Student: The target is a DUF4939 domain-containing protein from Scophthalmus maximus: TTGMSVMMFLLGQHDQLIRKLLENNHQLVNQVTQLSTQVANLPALSSPPLPPFAGELNKCRGFLLQCGLVFQQKPQSFSTESAKVHYVLGLLRGRALVWAEAVCTDQHLQALSFEGLSTKLRTVLAIRTMPEMLPGGC

The starting binder is an antibody Fv: VH: QVQLVESGPGRVKPSQTLSLTCTVSGDSISNVFSSWNWIRQPAGKELEWIGRIYSSGRTEYNPSLKSRVTISVDRSKNEFSLTLNSVTAADTAVYFCGRRDILIGLDYWGQGTLVTVSS VL: AIQMTQSPSTLSASVGDRVTITCRASQDIVYLLAWYQQKPGKAPKLLIYDATNLESGVPTRFSGSGSGTEFTLTISSLQPDDFASYYCQQQLEDLTFGRGTKVEIK

Predicted structure:
Amino acid sequence: TTGMSVMMFLLGQHDQLIRKLLENNHQLVNQVTQLSTQVANLPALSSPPLPPFAGELNKCRGFLLQCGLVFQQKPQSFSTESAKVHYVLGLLRGRALVWAEAVCTDQHLQALSFEGLSTKLRTVLAIRTMPEMLPGGC
Amino acid sequence: QVQLVESGPGRVKPSQTLSLTCTVSGDSISNVFSSWNWIRQPAGKELEWIGRIYSSGRTEYNPSLKSRVTISVDRSKNEFSLTLNSVTAADTAVYFCGRRDILIGLDYWGQGTLVTVSS
Amino acid sequence: AIQMTQSPSTLSASVGDRVTITCRASQDIVYLLAWYQQKPGKAPKLLIYDATNLESGVPTRFSGSGSGTEFTLTISSLQPDDFASYYCQQQLEDLTFGRGTKVEIK
Repeated sequence: TTGMSVMMFLLGQHDQLIRKLLENNHQLVNQVTQLSTQVANLPALSSPPLPPFAGELNKCRGFLLQCGLVFQQKPQSFSTESAKVHYVLGLLRGRALVWAEAVCTDQHLQALSFEGLSTKLRTVLAIRTMPEMLPGGC
Repeated sequence: QVQLVESGPGRVKPSQTLSLTCTVSGDSISNVFSSWNWIRQPAGKELEWIGRIYSSGRTEYNPSLKSRVTISVDRSKNEFSLTLNSVTAADTAVYFCGRRDILIGLDYWGQGTLVTVSS
Repeated sequence: AIQMTQSPSTLSASVGDRVTITCRASQDIVYLLAWYQQKPGKAPKLLIYDATNLESGVPTRFSGSGSGTEFTLTISSLQPDDFASYYCQQQLEDLTFGRGTKVEIK
């Protein structure tokens, strides 16, 4: 009888512990769900902005790679080709910007893709590096 | 490890619609550095670019085929597809899918699938 | 559309030969040209991109040269595995391919 009474007491203690663990788990799941919702609603913290690109041919592939990594990290911000193109254009300076201003209209921007802009940019910069076209030429 | 596999029927009747699917593994169809391309080759003839789709869903088509071609993407299955309407015997070819990297070119191709247009 | 003219259409060569294939574009494509190898019943395989850059895993006996409108693929010492068809492709617009050069055993 004494051994049976201790056993029934211990089973009662395990049941209370299990109930407490289940209640805590439920509360933790609710808190994680609420925190996950709050984190999802925070404005995205910005990465360091990419440096401007001035039109150096030997840096063009690296610049385009960095742009693509930004697009891959923020797919909701860059869900269209137009969004990608505008981002790249906004980073252009120097002779790259001069070229973009001469050839890009609103209709051209609607028709361009990241691939197409990358192709045109690499092409234009390569021509400007010919021996008779010194850096900084406008 | 990037692999592309074409699938679809090998025979299509004239005036019907050819439909093919390319399953991509080892890369994501949402890769922003890539476009997803369809290319065909009639027996003993030239390679012909049909068109491409970007991760954004935007498409570009060969002007000679544009009126009959649709390319689409299924991101949940990591696939992209070709639909070619109103086929004739001239559409008989081996059809390839290919990944074009923005800085390289068509660096990965499927093995190809023969599609024969005949009654 | 940019037309690609490839020559020769067929080339007979022996193992160990130096092989040269040329590709001419109908307009200036700067350096946006790729070379592919295709064996019967197989998909094309990228060899060279941007006219001169060797793709990863491609043997160094392959080399590319040229710019503007005229481009060359060279195989410095032909190997048995190199008997195949070779295609150039411009990548400036619409991805136009050359008609190919078949390299056959002499």

Where do they meet?

Tutor: On a mostly helical surface. VH faces the target's R61 to Q72, T80 to K84 and A111 to S118, while VL reaches R61 and R122 to I127. Numbering is sequential along each chain. Nothing here has been made or tested; both the structures and the binding effects are predictions. Each trial edits the parent sequence, meaning the best design so far, and is compared with it.

Student: VH I102, in CDR-H3, rests against the target's F114, E115 and S118. Is I102S predicted to be a stronger binder, a weaker one, or no different?

Tutor: Much weaker, with no reliable pose, so its contacts are unknown. Serine is small and polar, and probably leaves the greasy surface around F114 uncovered.

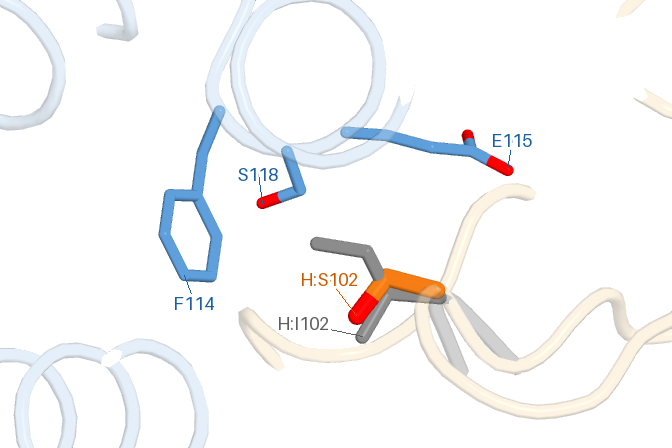
VH I102S beside target F114, E115 and S118, with the old side chain gray, the new one orange and target residues blue. In every panel, a dashed line is a polar contact in that particular model; the text counts only contacts that most of the models share.

Student: VL Y31, in CDR-L1, touches the target's A126 and hydrogen-bonds to the R122 backbone. How would VH I102Y/VL Y31K change engagement?

Tutor: It is predicted to weaken it greatly, and the pose is uncertain. Lysine brings positive charge toward R122, and tyrosine may push a hydroxyl into nonpolar surroundings. Either could be responsible.

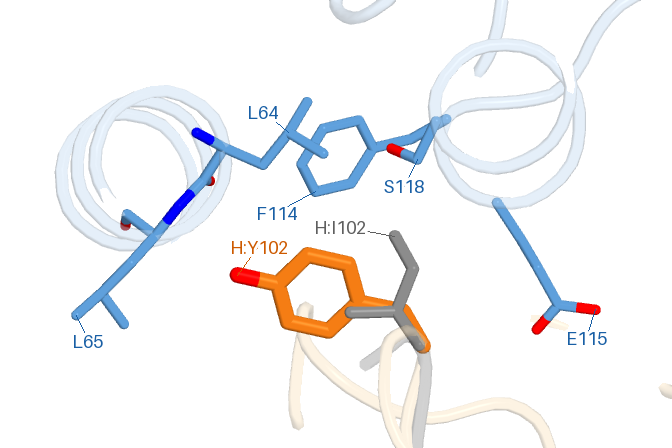
VH I102Y with target L64, L65, F114, E115 and S118.

Student: Next to VL Y31, L32 grazes the target's T119, R122 and T123. Would VL Y31M/L32D be expected to raise or lower binding?

Tutor: Lower it sharply, most likely. No dependable pose emerges. Methionine lacks the flat ring, and aspartate may be costly to bury even near an arginine, but the effects can't be separated.

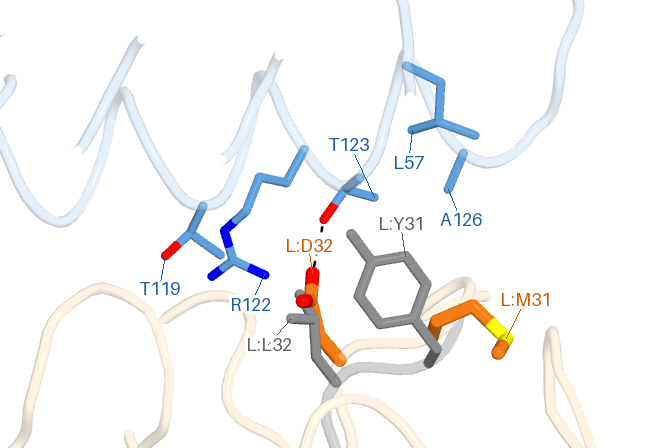
VL Y31M/L32D with target T119, R122, T123 and A126.

Student: VH E60, in CDR-H2, only brushes the target's A111 and S113. Does E60Q bind less well than the parent sequence?

Tutor: Yes, far less well in the prediction, with no settled pose. Glutamine keeps the size and removes the charge, but such light contacts don't explain the loss.

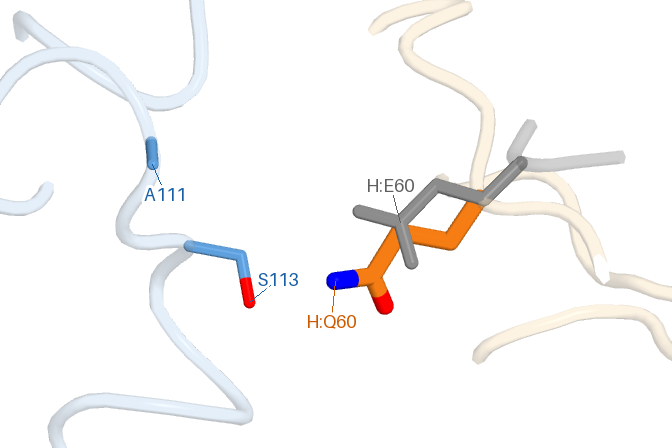
VH E60Q beside target A111 and S113.

Student: VH F33, in CDR-H1, lies on the target's L65, G68 and L69, and VH R100, in CDR-H3, forms a salt bridge with E115. Does F33L/R100D loosen the hold?

Tutor: Yes, the predicted hold is greatly reduced, and the placement is unclear. Aspartate would face E115 with the same charge, while leucine offers less surface than phenylalanine. Both may contribute.

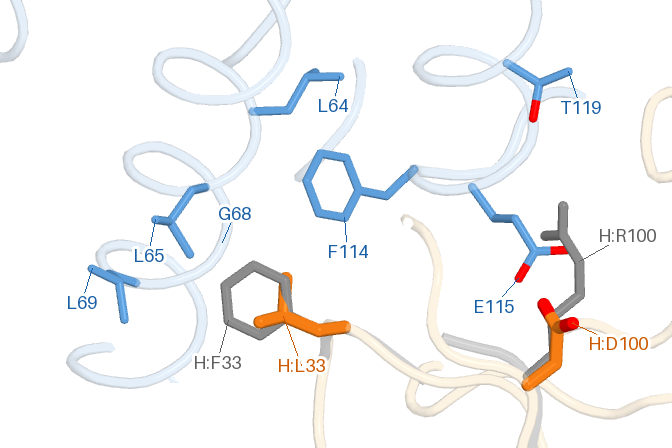
VH F33L/R100D with target L65, G68, L69 and E115.

Student: What about VH F33V alone, at that same leucine patch: stronger, weaker or no change?

Tutor: A much weaker binder is predicted, without a trustworthy pose. Having no side chain, the target's G68 leaves room on the helix for a ring to lie between the leucines. Valine is probably too short to fill it.

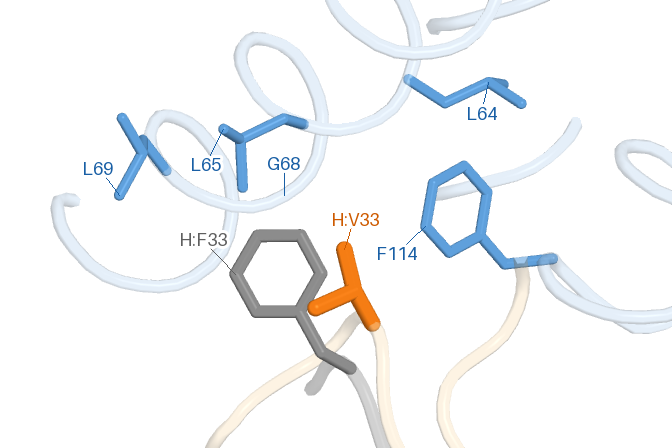
VH F33V with target L64, L65, G68 and L69.

Student: VH S35, in CDR-H1, hydrogen-bonds to the target's E115. What would S35D do to engagement?

Tutor: Weaken it severely, by prediction, leaving no clear pose. A hydrogen-bond donor becomes a negative charge beside a glutamate, so repulsion is the likely cause.

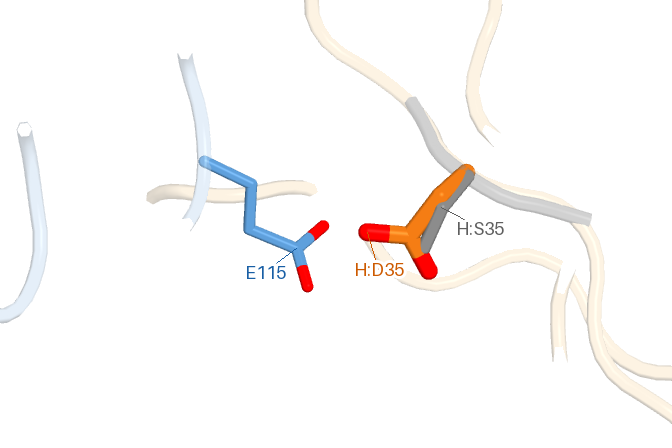
VH S35D beside target E115.

Student: The framework residue VL Y49 makes glancing contact with the target's R61. Should Y49R raise or lower binding?

Tutor: It is expected to lower it, though less drastically. The pose is unreliable, but setting one arginine near another plausibly costs something.

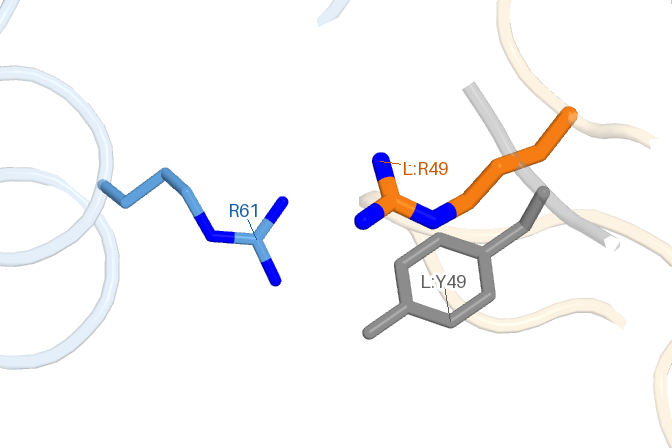
VL Y49R beside target R61.

Student: VH S56, in CDR-H2, touches the target's T80 and E81 and hydrogen-bonds to E81. VH L103, in CDR-H3, leans on R61 and bonds to it through its backbone. Is S56Y/L103W a poorer binder?

Tutor: Yes, far poorer as modelled, and it can't be placed with confidence. Both side chains grow considerably, so crowding at either spot is possible.

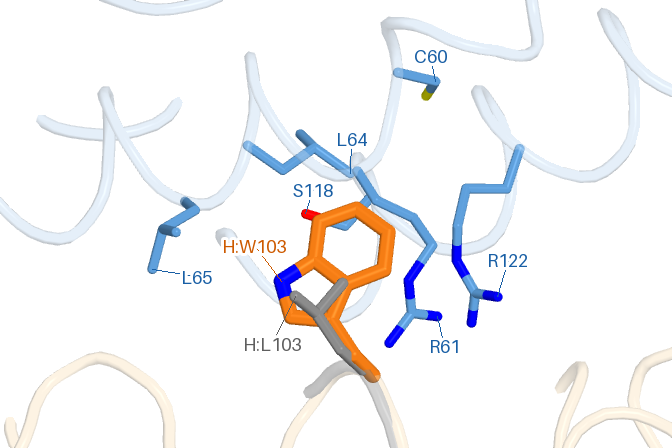
VH L103W with target R61, L64, L65 and R122.

Student: The backbone of VH S30, in CDR-H1, hydrogen-bonds to the target's Q72. Does S30R/F33I reduce the hold?

Tutor: Yes, the computed hold drops steeply, with no firm pose. Isoleucine at VH 33 may fall short as valine seems to, and arginine's own effect is unknown.

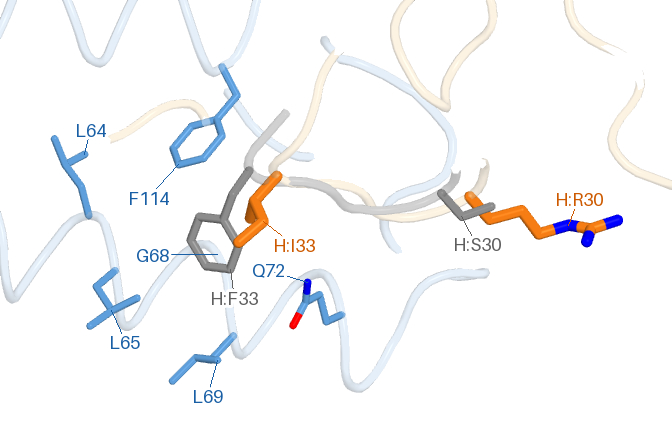
VH S30R/F33I with target L65, G68, L69 and Q72.

Student: VH F33Q/I102R changes the residues facing the target's L65 and F114, respectively. Stronger, weaker or unchanged?

Tutor: Predicted weaker, with an uncertain pose. Polar groups probably suit these hydrophobic surfaces poorly. The loss is milder than with F33V or I102S alone, which the contacts don't explain.

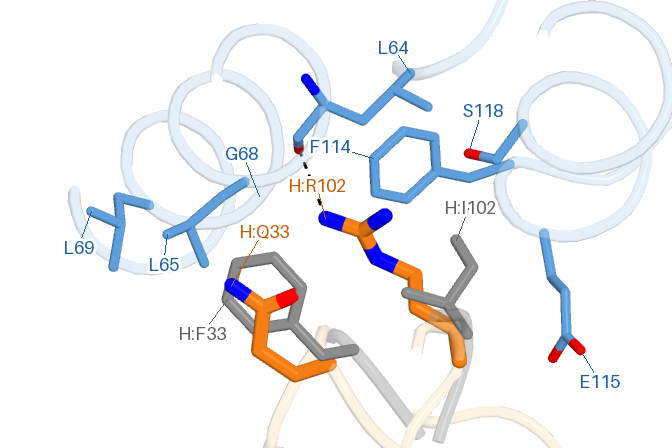
VH F33Q/I102R with target L65, L69, F114 and E115.

Student: VH I102 still meets the target's F114, E115 and S118, while VL D28, in CDR-L1, has no lasting contact. How would VH I102F/VL D28G affect engagement?

Tutor: It is predicted to strengthen it greatly, and becomes the parent sequence. VH F102 keeps those contacts and adds L64 and L65, while VL G28 just brushes P135. The ring plausibly fills a hydrophobic space between helices, where tyrosine's hydroxyl might be unwelcome, though neither edit is isolated. The gain comes despite losing the hydrogen bonds from VH S35 and the L103 backbone, and despite VH R99 now lying near the target's like-charged R19.

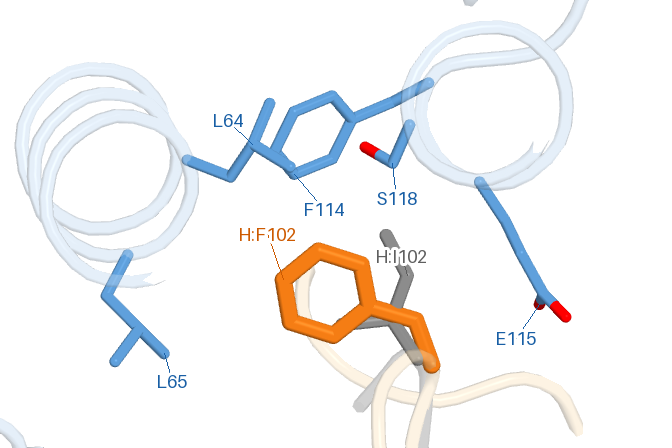
VH I102F with target L64, L65, F114, E115 and S118.

Student: VL Y31 now touches the target's M8, R122, A126 and M133, with a hydrogen bond to R122. VL T52, in CDR-L2, grazes M8 and F9. Would Y31F/T52S raise or lower binding?

Tutor: Raise it, the prediction says, so both edits carry forward. VL F31 sits against R122 and A126, and S52 makes no steady contact. The ring may matter more than its hydroxyl, consistent with the lysine and methionine variants, although every edit at VL 31 comes paired with another.

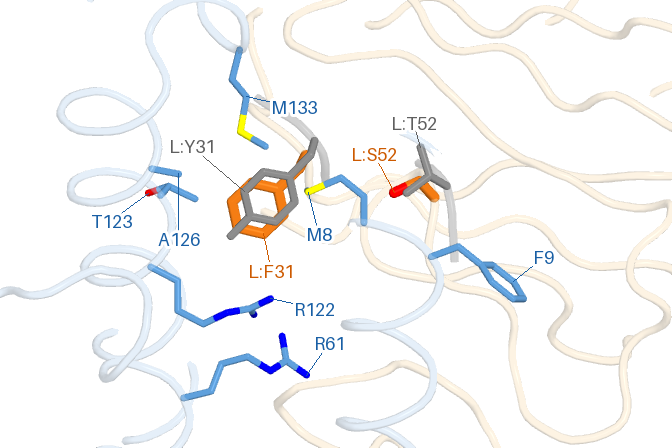
VL Y31F/T52S with target M8, F9, R122 and A126.

Student: The backbone of VL L54, in CDR-L2, hydrogen-bonds to the target's Q16. Does L54S bind less well?

Tutor: No, it is predicted to bind about as well, and the parent sequence stays. Serine has no persistent contact, which suggests that this bond contributes little.

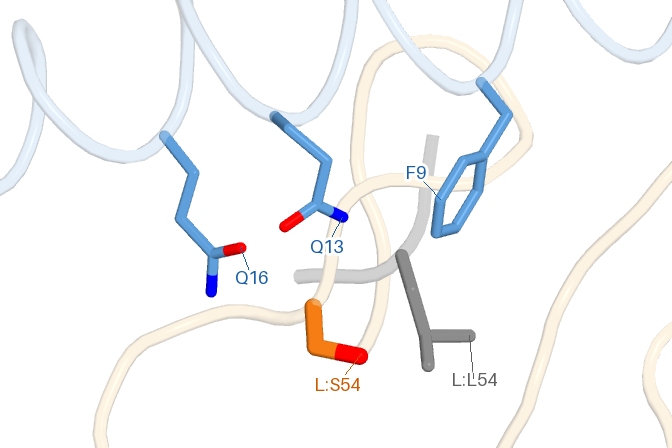
VL L54S with target F9, Q13 and Q16.

Student: VH R58, in CDR-H2, lies against the target's E81 and A111 and hydrogen-bonds to the backbone of Q110, A111 and L112. VH F102 spans the patch from L64 to F114. Does R58I/F102I lessen the hold?

Tutor: Yes, the modelled hold is much reduced, and no reliable pose remains. Isoleucine can't make arginine's side-chain hydrogen bonds, and the reversal at VH 102 probably gives up the reach to L64 and L65. Their shares are unknown.

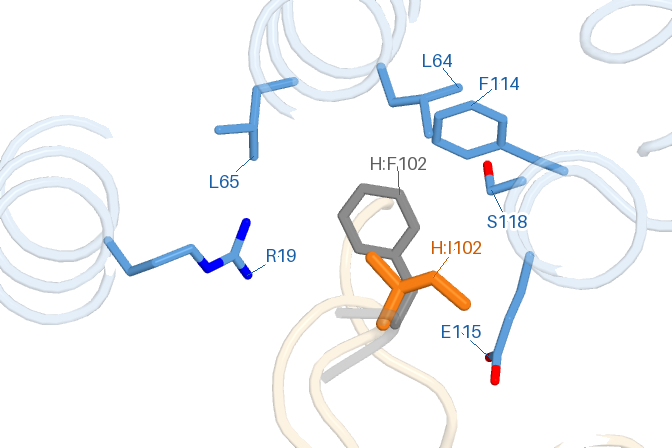
VH F102I with target L64, L65, F114 and E115.

Student: VH R100 presses against the target's E115 as well as forming the salt bridge. Is R100K stronger, weaker or no different?

Tutor: A stronger binder in the prediction, and the new parent sequence. Lysine keeps the salt bridge with less packing, and VH L103 loses its contact with R61. Retaining positive charge likely matters, given the aspartate variant, but the contacts don't show why lysine does better than arginine.

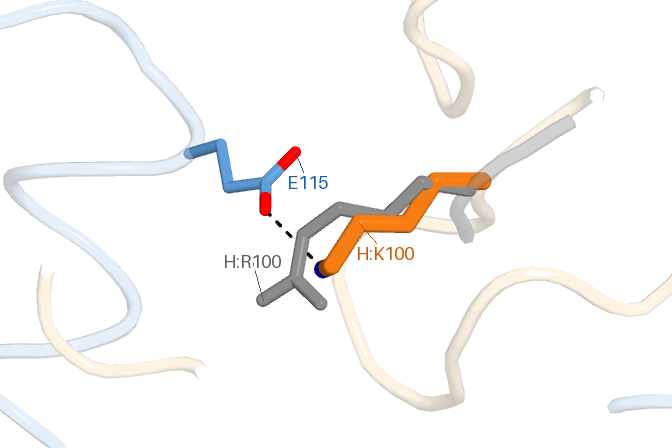
VH R100K beside target E115.

Student: VL Y49 now hydrogen-bonds to the target's D15, and VL S52 lightly touches M8 and F9. How would Y49H/S52R alter engagement?

Tutor: Predicted engagement is about unchanged, so the parent sequence stays. Neither new residue keeps a steady contact, and VL F31 loses a contact it has with M8 in the parent sequence. The D15 bond seems dispensable, and mostly neutral histidine may avoid the repulsion suspected for arginine at VL 49.

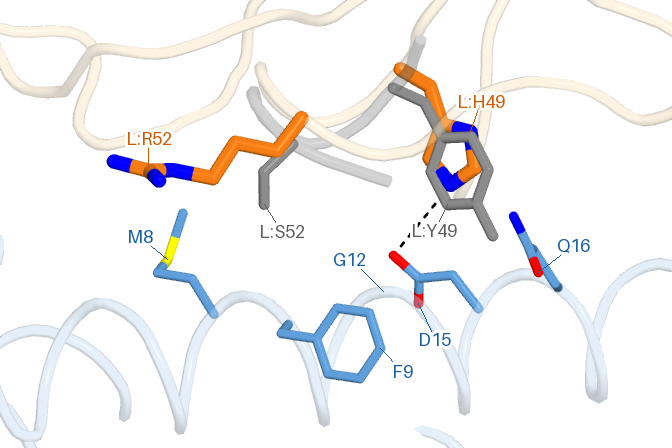
VL Y49H/S52R with target M8, F9, D15 and Q16.

Student: Which design comes out best overall?

Tutor: The one carrying VH R100K/I102F and VL D28G/Y31F/T52S. It is predicted to bind far better than the start, with a confidently modelled interface.

Its sequence is: VH: QVQLVESGPGRVKPSQTLSLTCTVSGDSISNVFSSWNWIRQPAGKELEWIGRIYSSGRTEYNPSLKSRVTISVDRSKNEFSLTLNSVTAADTAVYFCGRKDFLIGLDYWGQGTLVTVSS VL: AIQMTQSPSTLSASVGDRVTITCRASQGIVFLLAWYQQKPGKAPKLLIYDASNLESGVPTRFSGSGSGTEFTLTISSLQPDDFASYYCQQQLEDLTFGRGTKVEIK

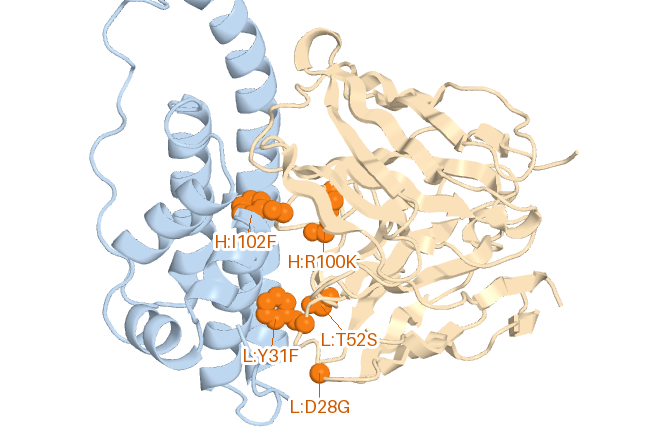
The whole final complex, with the target pale blue, the binder pale orange and side chains that differ from the start as orange spheres.

Student: So what does this target want from a binder?

Tutor: The predictions favor phenylalanines at VH 33 and 102, covering the target's L64, L65, G68, L69 and F114. They also favor a positive partner for E115, with lysine preferred at VH 100 and VH R52 supplying another salt bridge. On VL, a ring at 31 against R122 and A126 appears to suit the site.

Around that core, the best model has VH Y54, S56 and R58 hydrogen-bonding to the target's S113, E81 and Q110–A111 backbone, respectively. Acids meet the target's arginines: VL D50 pairs with R61 and R122, and VH D107 and VL E55 with R19, though no trial probes those pairs. VL 52 and 54 look tolerant.

The predictions argue against small or polar side chains at VH 33 and 102, acids facing E115, arginine at VL 49 and glutamine in place of VH E60. Less certainly, since those edits come in pairs, they discourage extra bulk at VH 56 and 103, an acid at VL 32 and giving up VH R58.